The starting design is a 63-residue minibinder against TsaE, a tRNA threonylcarbamoyladenosine biosynthesis protein from Candidatus Uhrbacteria.

Starting design: MSPAERFLELVEEGRITYRVDGDSLSLRKPNRSPEAVSSMREILRAAATEPDPVFDELLARQR

Target: MKKRIVSHSERETFAFAKAFAKTLRGGTVVGLIGDLGSGKTTFVRGLARALGIRESVRSPTFTLMHVHRIRNSKLGFRVLIHVDAYRLRNERELEEIGIGEFLGKPDTVVLIEWADRVRGVLQKTKKIRRLHFFHETDPQKRRIEET

Predicted structure:
């Protein structure tokens, strides 16, 4: 899979997310890093669709996390935990609710938006994938890089 | 009191906010009380474990 793309649309970001989903394995922690409007949310929506996750119409305002049970046995993991760390001060607030139990767990993938706000959580696991989202000079373009 | 009953009591008191939609659980950051944090830890573990009797009880009581 390509480590870097330039996306010109929601459709292209969804295509990248679908390709990325095929490379996910249980025990992986994925950190998403980038400014507001840089494409993180579009990527997450595309990833969720690729994993067969139904979008909720009535999520609580300022949701901290979602736990998704994955029914597709071909994906190699059974649980996706999606954390939005935007409103967290630090990793301790996330650790208090028990996220550490799931980092590296073989049947679980943990996806963290705003992962730079919880850097200590990322340091506790060896199986980390980081995606960086950037605006480009062209306001229609976004750049997505895995490091 | 069961863990599911404890969780729902905290929800009624406004100390926890959640939604279940099919195979997904969504959680807001709890208030800072040790009780709300502890209850969310239990429910998070239950939701991430299948099958789980605590989470199954929670779903059964959600009507």
């Amino acid at each position: 899979m390509k480590k870097r793309i330039v996306s010109h649309s929601e459709r292209e970001t969804f295509a990248f997310a679908k390709a990325f989903a095929k490379t996910l394995r249980g025990g992986t922690v994925v950190g998403l890093i980038g400014d507001l409007g840089s494409g993180k949310t579009t990527f997450v929506r595309g990833l969720a669709r690729a994993l067969g996750i139904r979008e909720s119409v009535r999520s609580p305002t300022f949701t901290l996390m979602h736990v998704h049970r994955i029914r597709n046995s071909k994906l190699g993991f059974r649980v996706l935990i999606h954390v939005d760390a935007y409103r967290l001060r630090n990793e301790r607030e996330l650790e208090e609710i028990g996220i550490g139990e799931f980092l590296g767990k073989p049947d679980t993938v943990v996806l963290i938006e705003w992962a730079d706000r919880v850097r200590g959580v990322l340091q506790k696991t060896k199986k980390i994938r980081r995606l960086h989202f950037f605006h480009e000079t062209d306001p229609q373009k976004r750049r997505i890089e895995e490091t | 009191m069961s863990p599911a009953e404890r969780f729902l009591e905290l929800v009624e008191e406004g100390r926890i906010t959640y939604r279940v939609d099919g195979d997904s659980l969504s959680l807001r950051k709890p208030n800072r009380s040790p009780e709300a944090v502890s209850s969310m830890r239990e429910i998070l573990r239950a939701a991430a474990t299948e099958p789980d009797p605590v989470f199954d009880e929670l779903l059964a009581r959600q009507r």

The binder's second strand lies along a target strand, with binder Asp23, Leu25 and Leu27 pairing backbone to backbone with the target between Leu64 and Arg69. From the binder's second helix, Leu44 rests against target Met65 and Phe102, and Arg45 forms a salt bridge with target Glu101.

All structures and binding outcomes here are computed predictions, not experimental measurements. Each design mutates the parent sequence, meaning the best binder so far, which carries forward unless a design improves on it.

## Design 1

Q: Evaluate arginine 19 to tryptophan, serine 26 to leucine and arginine 28 to tryptophan: is the predicted binder better, worse or equivalent?

A: Far worse. Hydrogen bonds to target Ser56, His66 and the Thr61 backbone disappear, as does binder Lys29's salt bridge to target Glu93. New nonpolar packing apparently cannot compensate.

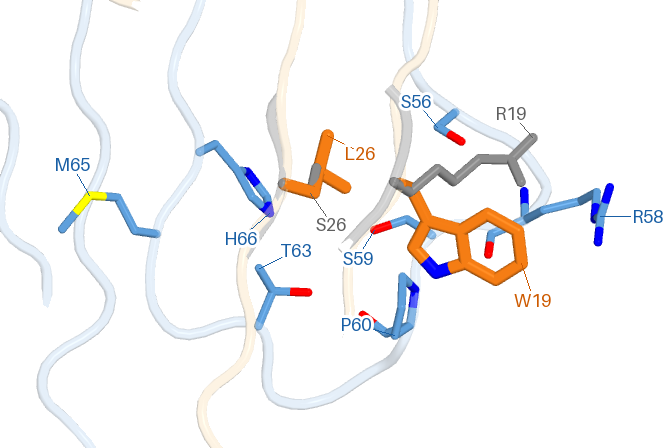
Serine 26 to leucine and arginine 19 to tryptophan near target Arg58, Pro60 and His66, with old side chains gray, new ones orange and target residues blue. The close-ups each come from a single predicted structure, whose polar contacts are dashed; a bond that most other predictions lack is treated as absent in the text.

## Design 2

Q: How are leucine 44 to tyrosine and alanine 47 to arginine predicted to change binding?

A: They erode it severely, leaving no reliable bound structure. The original residues touch target Met65, Phe102 and Val67, a hydrophobic surface that may not accommodate larger, more polar groups.

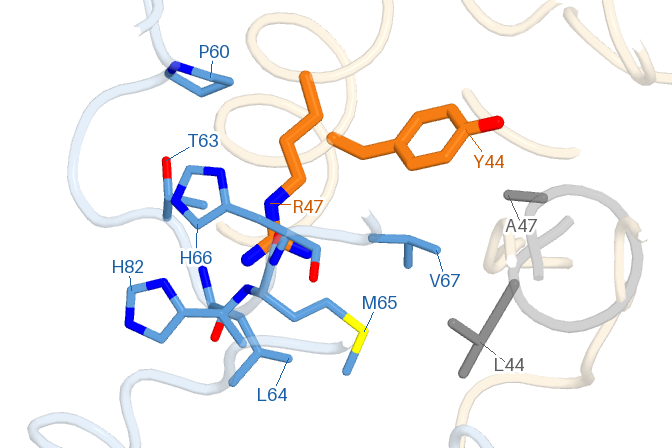
Leucine 44 to tyrosine and alanine 47 to arginine, overlaid on the parent's pose near target Met65 and Val67.

## Design 3

Q: With aspartate 21 to asparagine and lysine 29 to arginine, is predicted binding stronger or weaker?

A: Neither, about on par with the parent sequence. Binder position 21 loses its salt bridge to target Arg54, suggesting that it is dispensable, while binder Arg29 preserves the one to target Glu93.

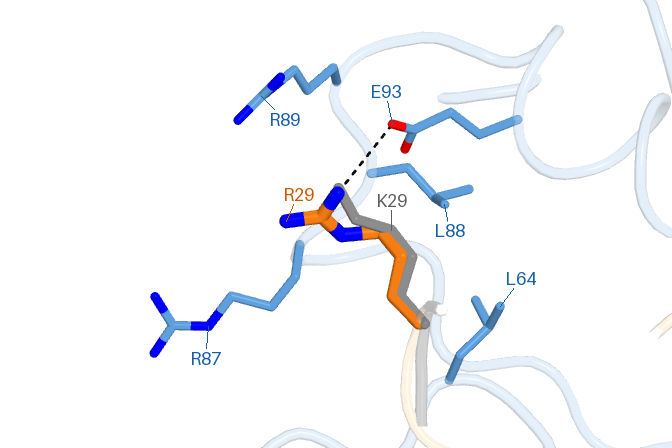
Lysine 29 to arginine beside target Leu64, Arg89 and Glu93.

## Design 4

Q: Do arginine 41 to lysine and arginine 45 to glutamate make modelled binding tighter or looser?

A: Much looser. Binder Lys41 pairs with target Glu101 and binder Glu45 with target Lys105, but hydrogen bonds to the target backbone at Glu95, Glu96 and Arg58 vanish, along with packing on Pro60. New salt bridges do not guarantee a gain.

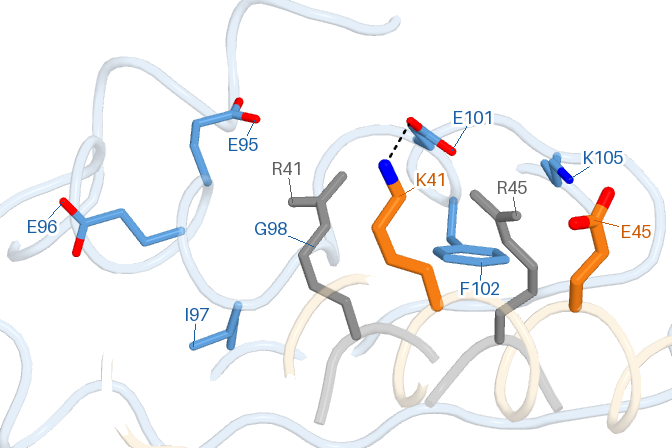
Arginine 41 to lysine and arginine 45 to glutamate near target Glu96, Glu101 and Lys105.

## Design 5

Q: Evaluate arginine 28 to alanine and lysine 29 to methionine: is predicted binding better, worse or equivalent?

A: About equivalent. The hydrogen bond to target Thr61 and salt bridge to target Glu93 go, while binder Ser26 and Arg32 gain packing. Neither lost bond seems essential.

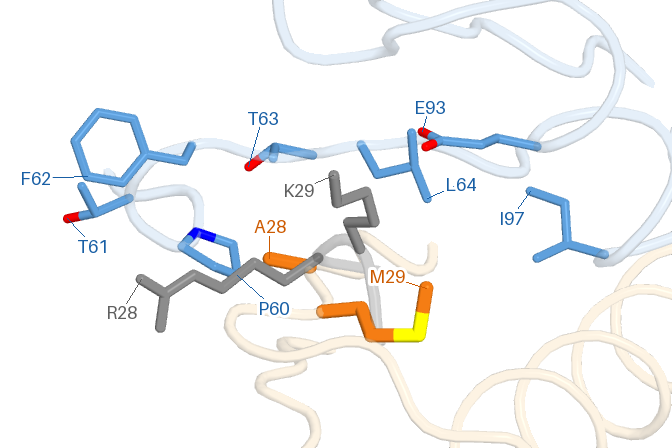
Arginine 28 to alanine and lysine 29 to methionine near target Thr61, Leu64 and Glu93.

## Design 6

Q: What should aspartate 23 to serine, leucine 27 to arginine and alanine 47 to phenylalanine do to binding?

A: They sharply erode predicted binding, and the binder's placement becomes uncertain. Losing the salt bridge to target Arg71, adding charge near Met65 or crowding Val67 could each contribute.

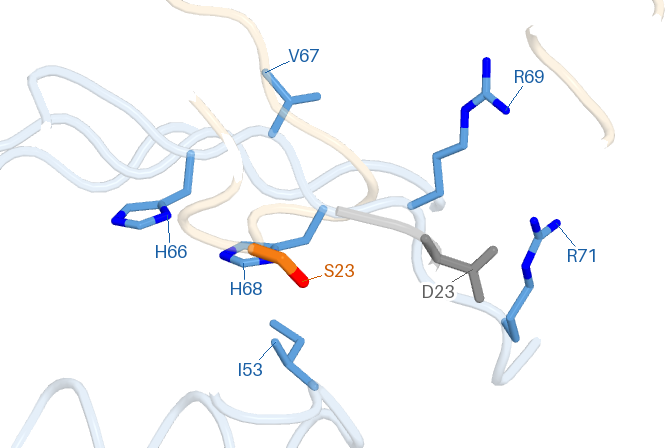
Aspartate 23 to serine, overlaid on the parent's pose near target Arg69 and Arg71.

## Design 7

Q: Is predicted binding stronger or weaker with lysine 29 to tyrosine, arginine 32 to methionine and glutamate 50 to tyrosine?

A: Weaker. Binder Tyr29 gains contact with target Phe62, Arg87 and Leu88, and binder Met32 removes a like charge near target Arg89. However, salt bridges to target Glu93 and Arg71 and packing on Pro60 are lost, which together may outweigh the gains.

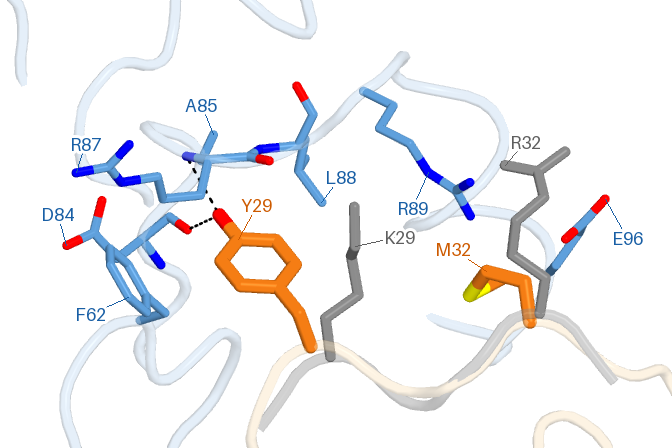
Lysine 29 to tyrosine and arginine 32 to methionine near target Phe62, Arg87 and Arg89.

## Design 8

Q: Do arginine 19 to isoleucine, arginine 41 to glutamine and leucine 44 to glutamine tighten or loosen modelled binding?

A: They loosen it greatly, and no dependable complex emerges. A polar amide plausibly suits target Met65 and Phe102 less than leucine does, though the arginines change too, so the cause is unresolved.

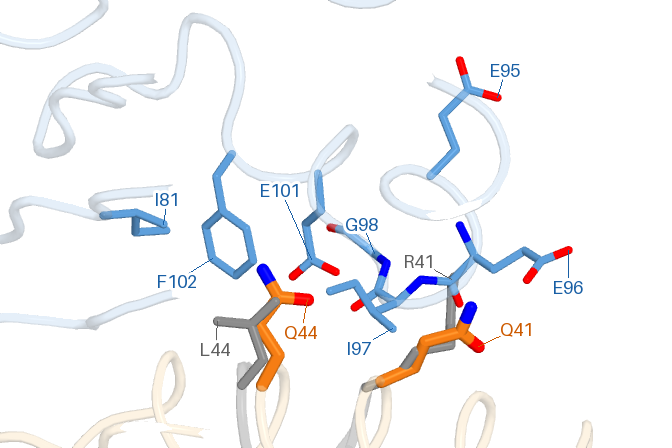
Arginine 41 and leucine 44, each to glutamine, overlaid on the parent's pose near target Ile97 and Phe102.

## Design 9

Q: Evaluate arginine 19 to lysine and lysine 29 to arginine: is the predicted binder better, worse or equivalent?

A: Roughly equivalent. Both mutations conserve charge. Binder Lys19 still hydrogen-bonds to the target's Arg58 backbone, though no longer to Ser56, and binder Arg29 still pairs with target Glu93.

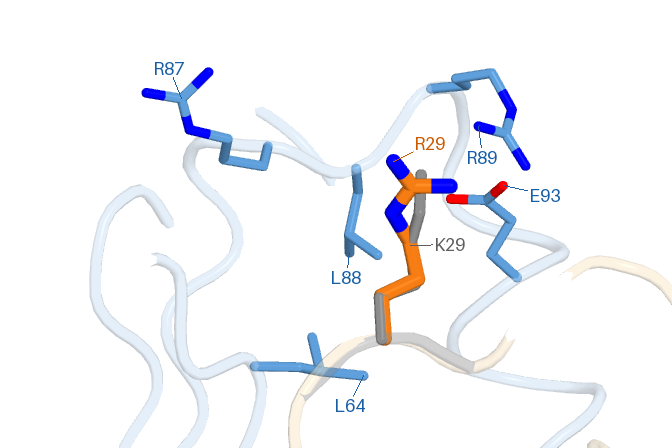
Lysine 29 to arginine near target Leu64, Arg89 and Glu93.

## Design 10

Q: How do leucine 27 to threonine, alanine 46 to isoleucine and threonine 49 to serine change computed binding?

A: They erode it badly. Binder Thr27 and Ser49 keep their backbone hydrogen bonds, but Ile46 loses its bond to target Arg69, and binder Arg19 lets go of target Arg58. Threonine may also cover target Met65 poorly; the contacts only partly explain so large a drop.

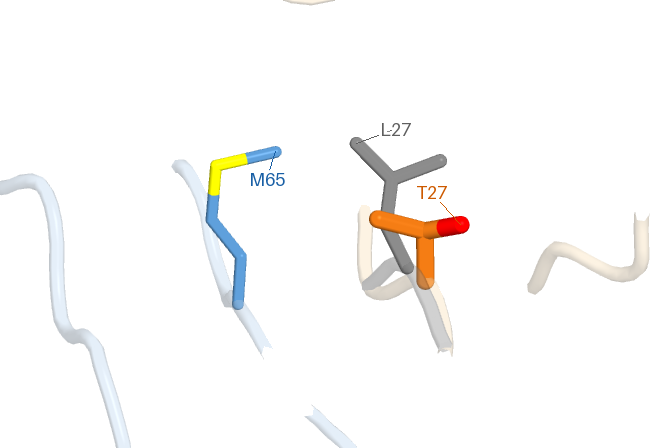
Leucine 27 to threonine beside target Met65.

## Design 11

Q: Is predicted binding stronger or weaker with threonine 17 to tyrosine, arginine 45 to asparagine and phenylalanine 55 to glutamate?

A: Far weaker, with no trustworthy placement. The original residues meet target Pro60, Glu101 and Arg69, respectively. Added bulk, a lost salt bridge or lost aromatic packing could be responsible.

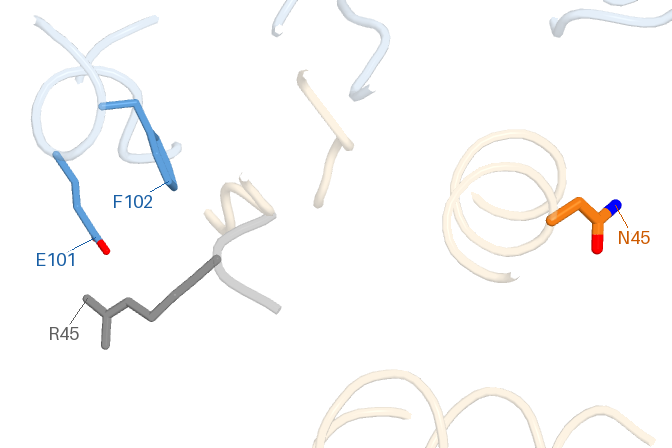
Arginine 45 to asparagine, overlaid on the parent's pose near target Glu101 and Phe102.

## Design 12

Q: Do arginine 41 to alanine, alanine 48 to valine and proline 51 to leucine make modelled binding tighter or looser?

A: Tighter. Binder Val48 reaches target Val67 and Val79 as well as Phe102. Binder Leu51 lies against target Arg69, Arg78 and Val79, where proline makes no lasting contact. Fuller hydrophobic coverage probably outweighs losing binder Arg41's hydrogen bonds. All three mutations enter the parent sequence.

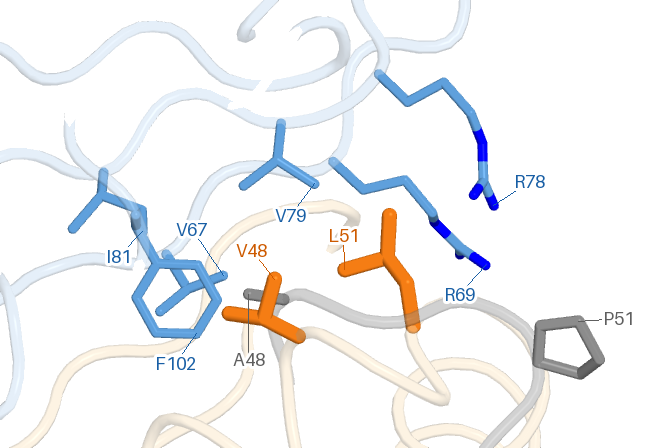
Alanine 48 to valine and proline 51 to leucine near target Val67, Val79 and Phe102.

## Design 13

Q: Evaluate aspartate 23 to tyrosine and leucine 25 to valine: is predicted binding better, worse or equivalent?

A: Far worse, and the bound arrangement is uncertain. Tyrosine cannot replace binder Asp23's salt bridge to target Arg69, and the shorter valine may not reach target Val67. Either could unsettle the strand pairing.

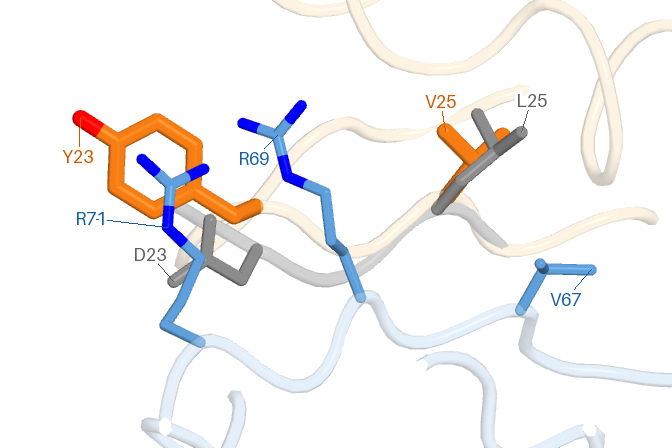
Aspartate 23 to tyrosine and leucine 25 to valine near target Val67, Arg69 and Arg71.

## Design 14

Q: How do glycine 22 to lysine, arginine 28 to tryptophan and phenylalanine 55 to lysine change predicted binding?

A: They erode it heavily. Binder Trp28 hydrogen-bonds to target Thr61, but the lysines approach target Arg71 and Arg69, and the phenylalanine's packing against target Val67 and Arg69 disappears. Repulsion and lost coverage are likely contributors.

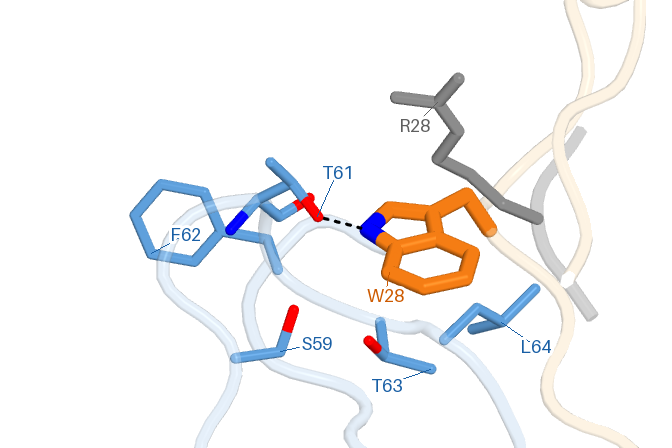
Arginine 28 to tryptophan near target Thr61, Phe62 and Thr63.

## Design 15

Q: With methionine 40 to leucine and valine 48 to alanine, is predicted binding stronger or weaker?

A: Far weaker. Binder position 40 touches target Ile97 either way, but binder Ala48 gives up target Val67, Val79 and Phe102 for Lys105. That lost hydrophobic packing is the likelier cause.

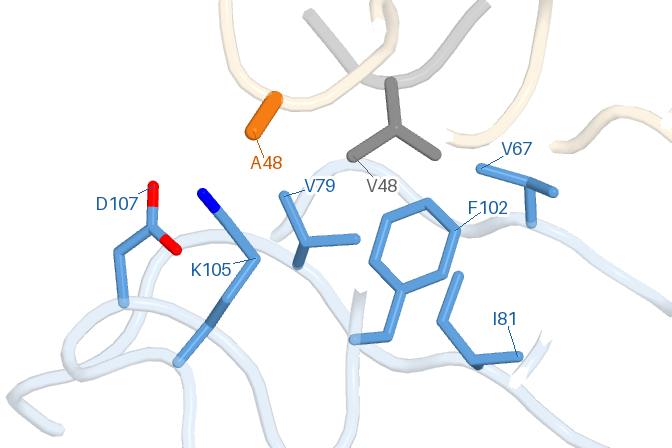
Valine 48 to alanine near target Val67, Val79, Phe102 and Lys105.

## Design 16

Q: Do aspartate 21 to glutamine, aspartate 23 to leucine and leucine 44 to arginine tighten or loosen modelled binding?

A: They loosen it drastically, and the binder cannot be placed reliably. Binder Arg44 would bring charge against target Met65, Ile99 and Phe102, while binder Leu23 cannot form a salt bridge with target Arg69.

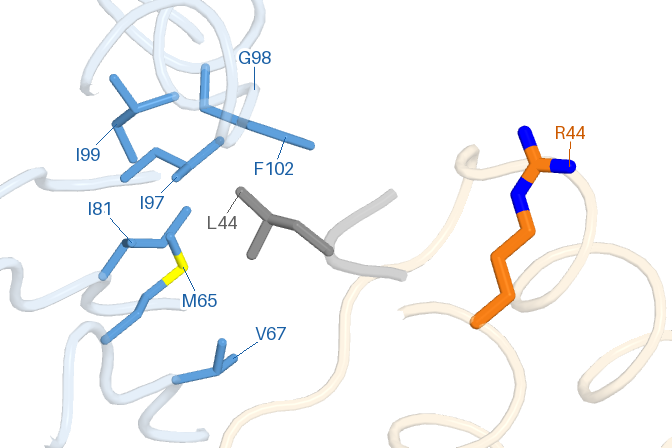
Leucine 44 to arginine, overlaid on the parent's pose near target Met65, Ile99 and Phe102.

## Design 17

Q: Evaluate methionine 40 to leucine and glutamate 57 to glutamine: is the predicted binder better, worse or equivalent?

A: Better, and both mutations enter the parent sequence. Binder Leu40 touches target Ile97 as methionine does, and binder position 57 still has no stable partner. Elsewhere, packing is gained on target Arg58 and Pro60 and lost on Phe62 and Thr63, so the contacts offer no clear explanation. The result does support blaming binder Ala48 in design 15.

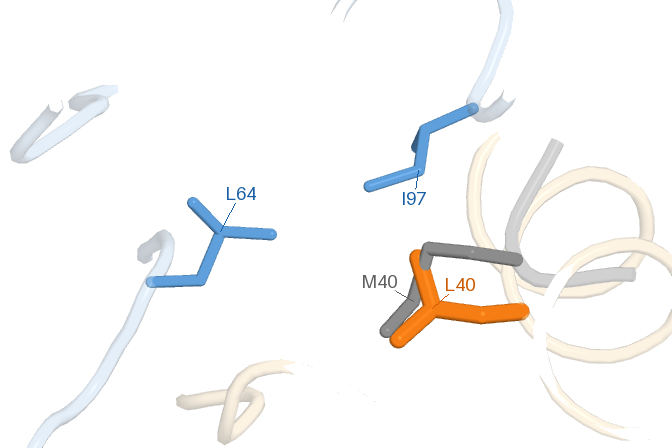
Methionine 40 to leucine near target Leu64 and Ile97.

## Design 18

Q: How do arginine 28 to asparagine, lysine 29 to methionine and phenylalanine 55 to alanine change computed binding?

A: They erode it severely. Binder Met29 loses bonds to target Arg87 and Glu93, and binder Ala55 no longer reaches target Val67 or Arg69. Since design 5 tolerates similar mutations at 28 and 29, the missing ring is the main suspect.

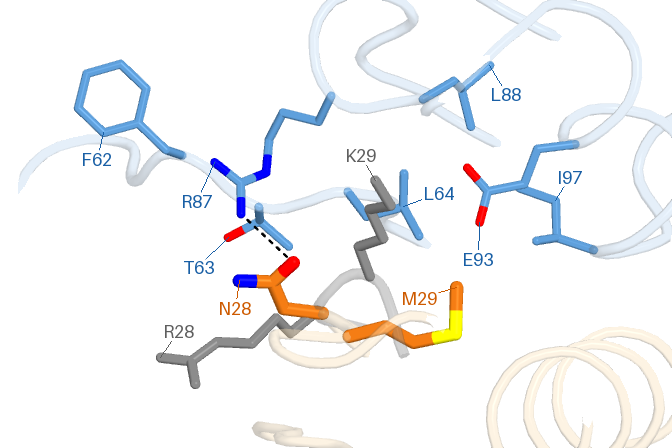
Lysine 29 to methionine and arginine 28 to asparagine near target Phe62, Leu64 and Glu93.

## What the target wants

The best is design 17, predicted to bind far better than the start. It carries methionine 40 to leucine, arginine 41 to alanine, alanine 48 to valine, proline 51 to leucine and glutamate 57 to glutamine.

Final design: MSPAERFLELVEEGRITYRVDGDSLSLRKPNRSPEAVSSLAEILRAAVTELDPVFDQLLARQR

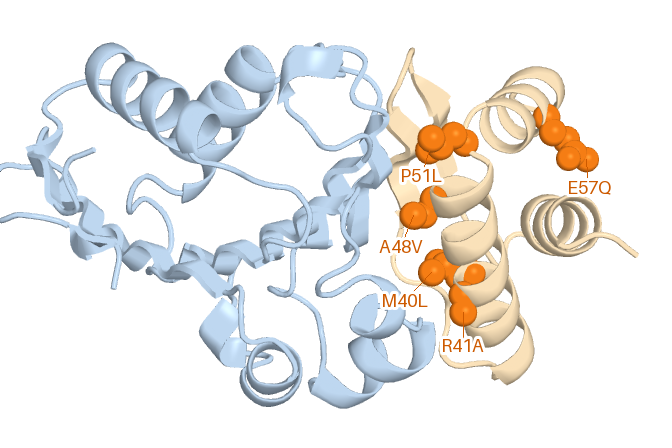
The final complex, with the target pale blue, the binder pale orange and side chains that differ from the start as orange spheres.

The predictions favor backbone pairing from binder Asp23, Leu25 and Leu27 along the target strand, backed by hydrophobic coverage of the surface beside it. Binder Leu44 covers target Met65 and Phe102, binder Val48 meets target Val79, Ile81 and Phe102, and binder Leu40 and Ala41 sit on target Ile97. Binder Leu51 and Phe55 extend that cover across target Val79, Val67 and Arg69. Because mutations come in groups, these individual preferences are inferences, with valine at 48 among the best supported.

Around this core, the predictions favor complementary charge: binder Asp23 and Asp52 facing target Arg69 and Arg71, and binder Arg45 facing target Glu101. Binder positions 21, 28 and 29 tolerate some substitutions. The predictions argue against polar or charged replacements for binder Leu27 and Leu44, bulky residues at 47, shrinking Val48, removing the acid at 23 or the ring at 55, and placing positive charge beside target Arg69 and Arg71.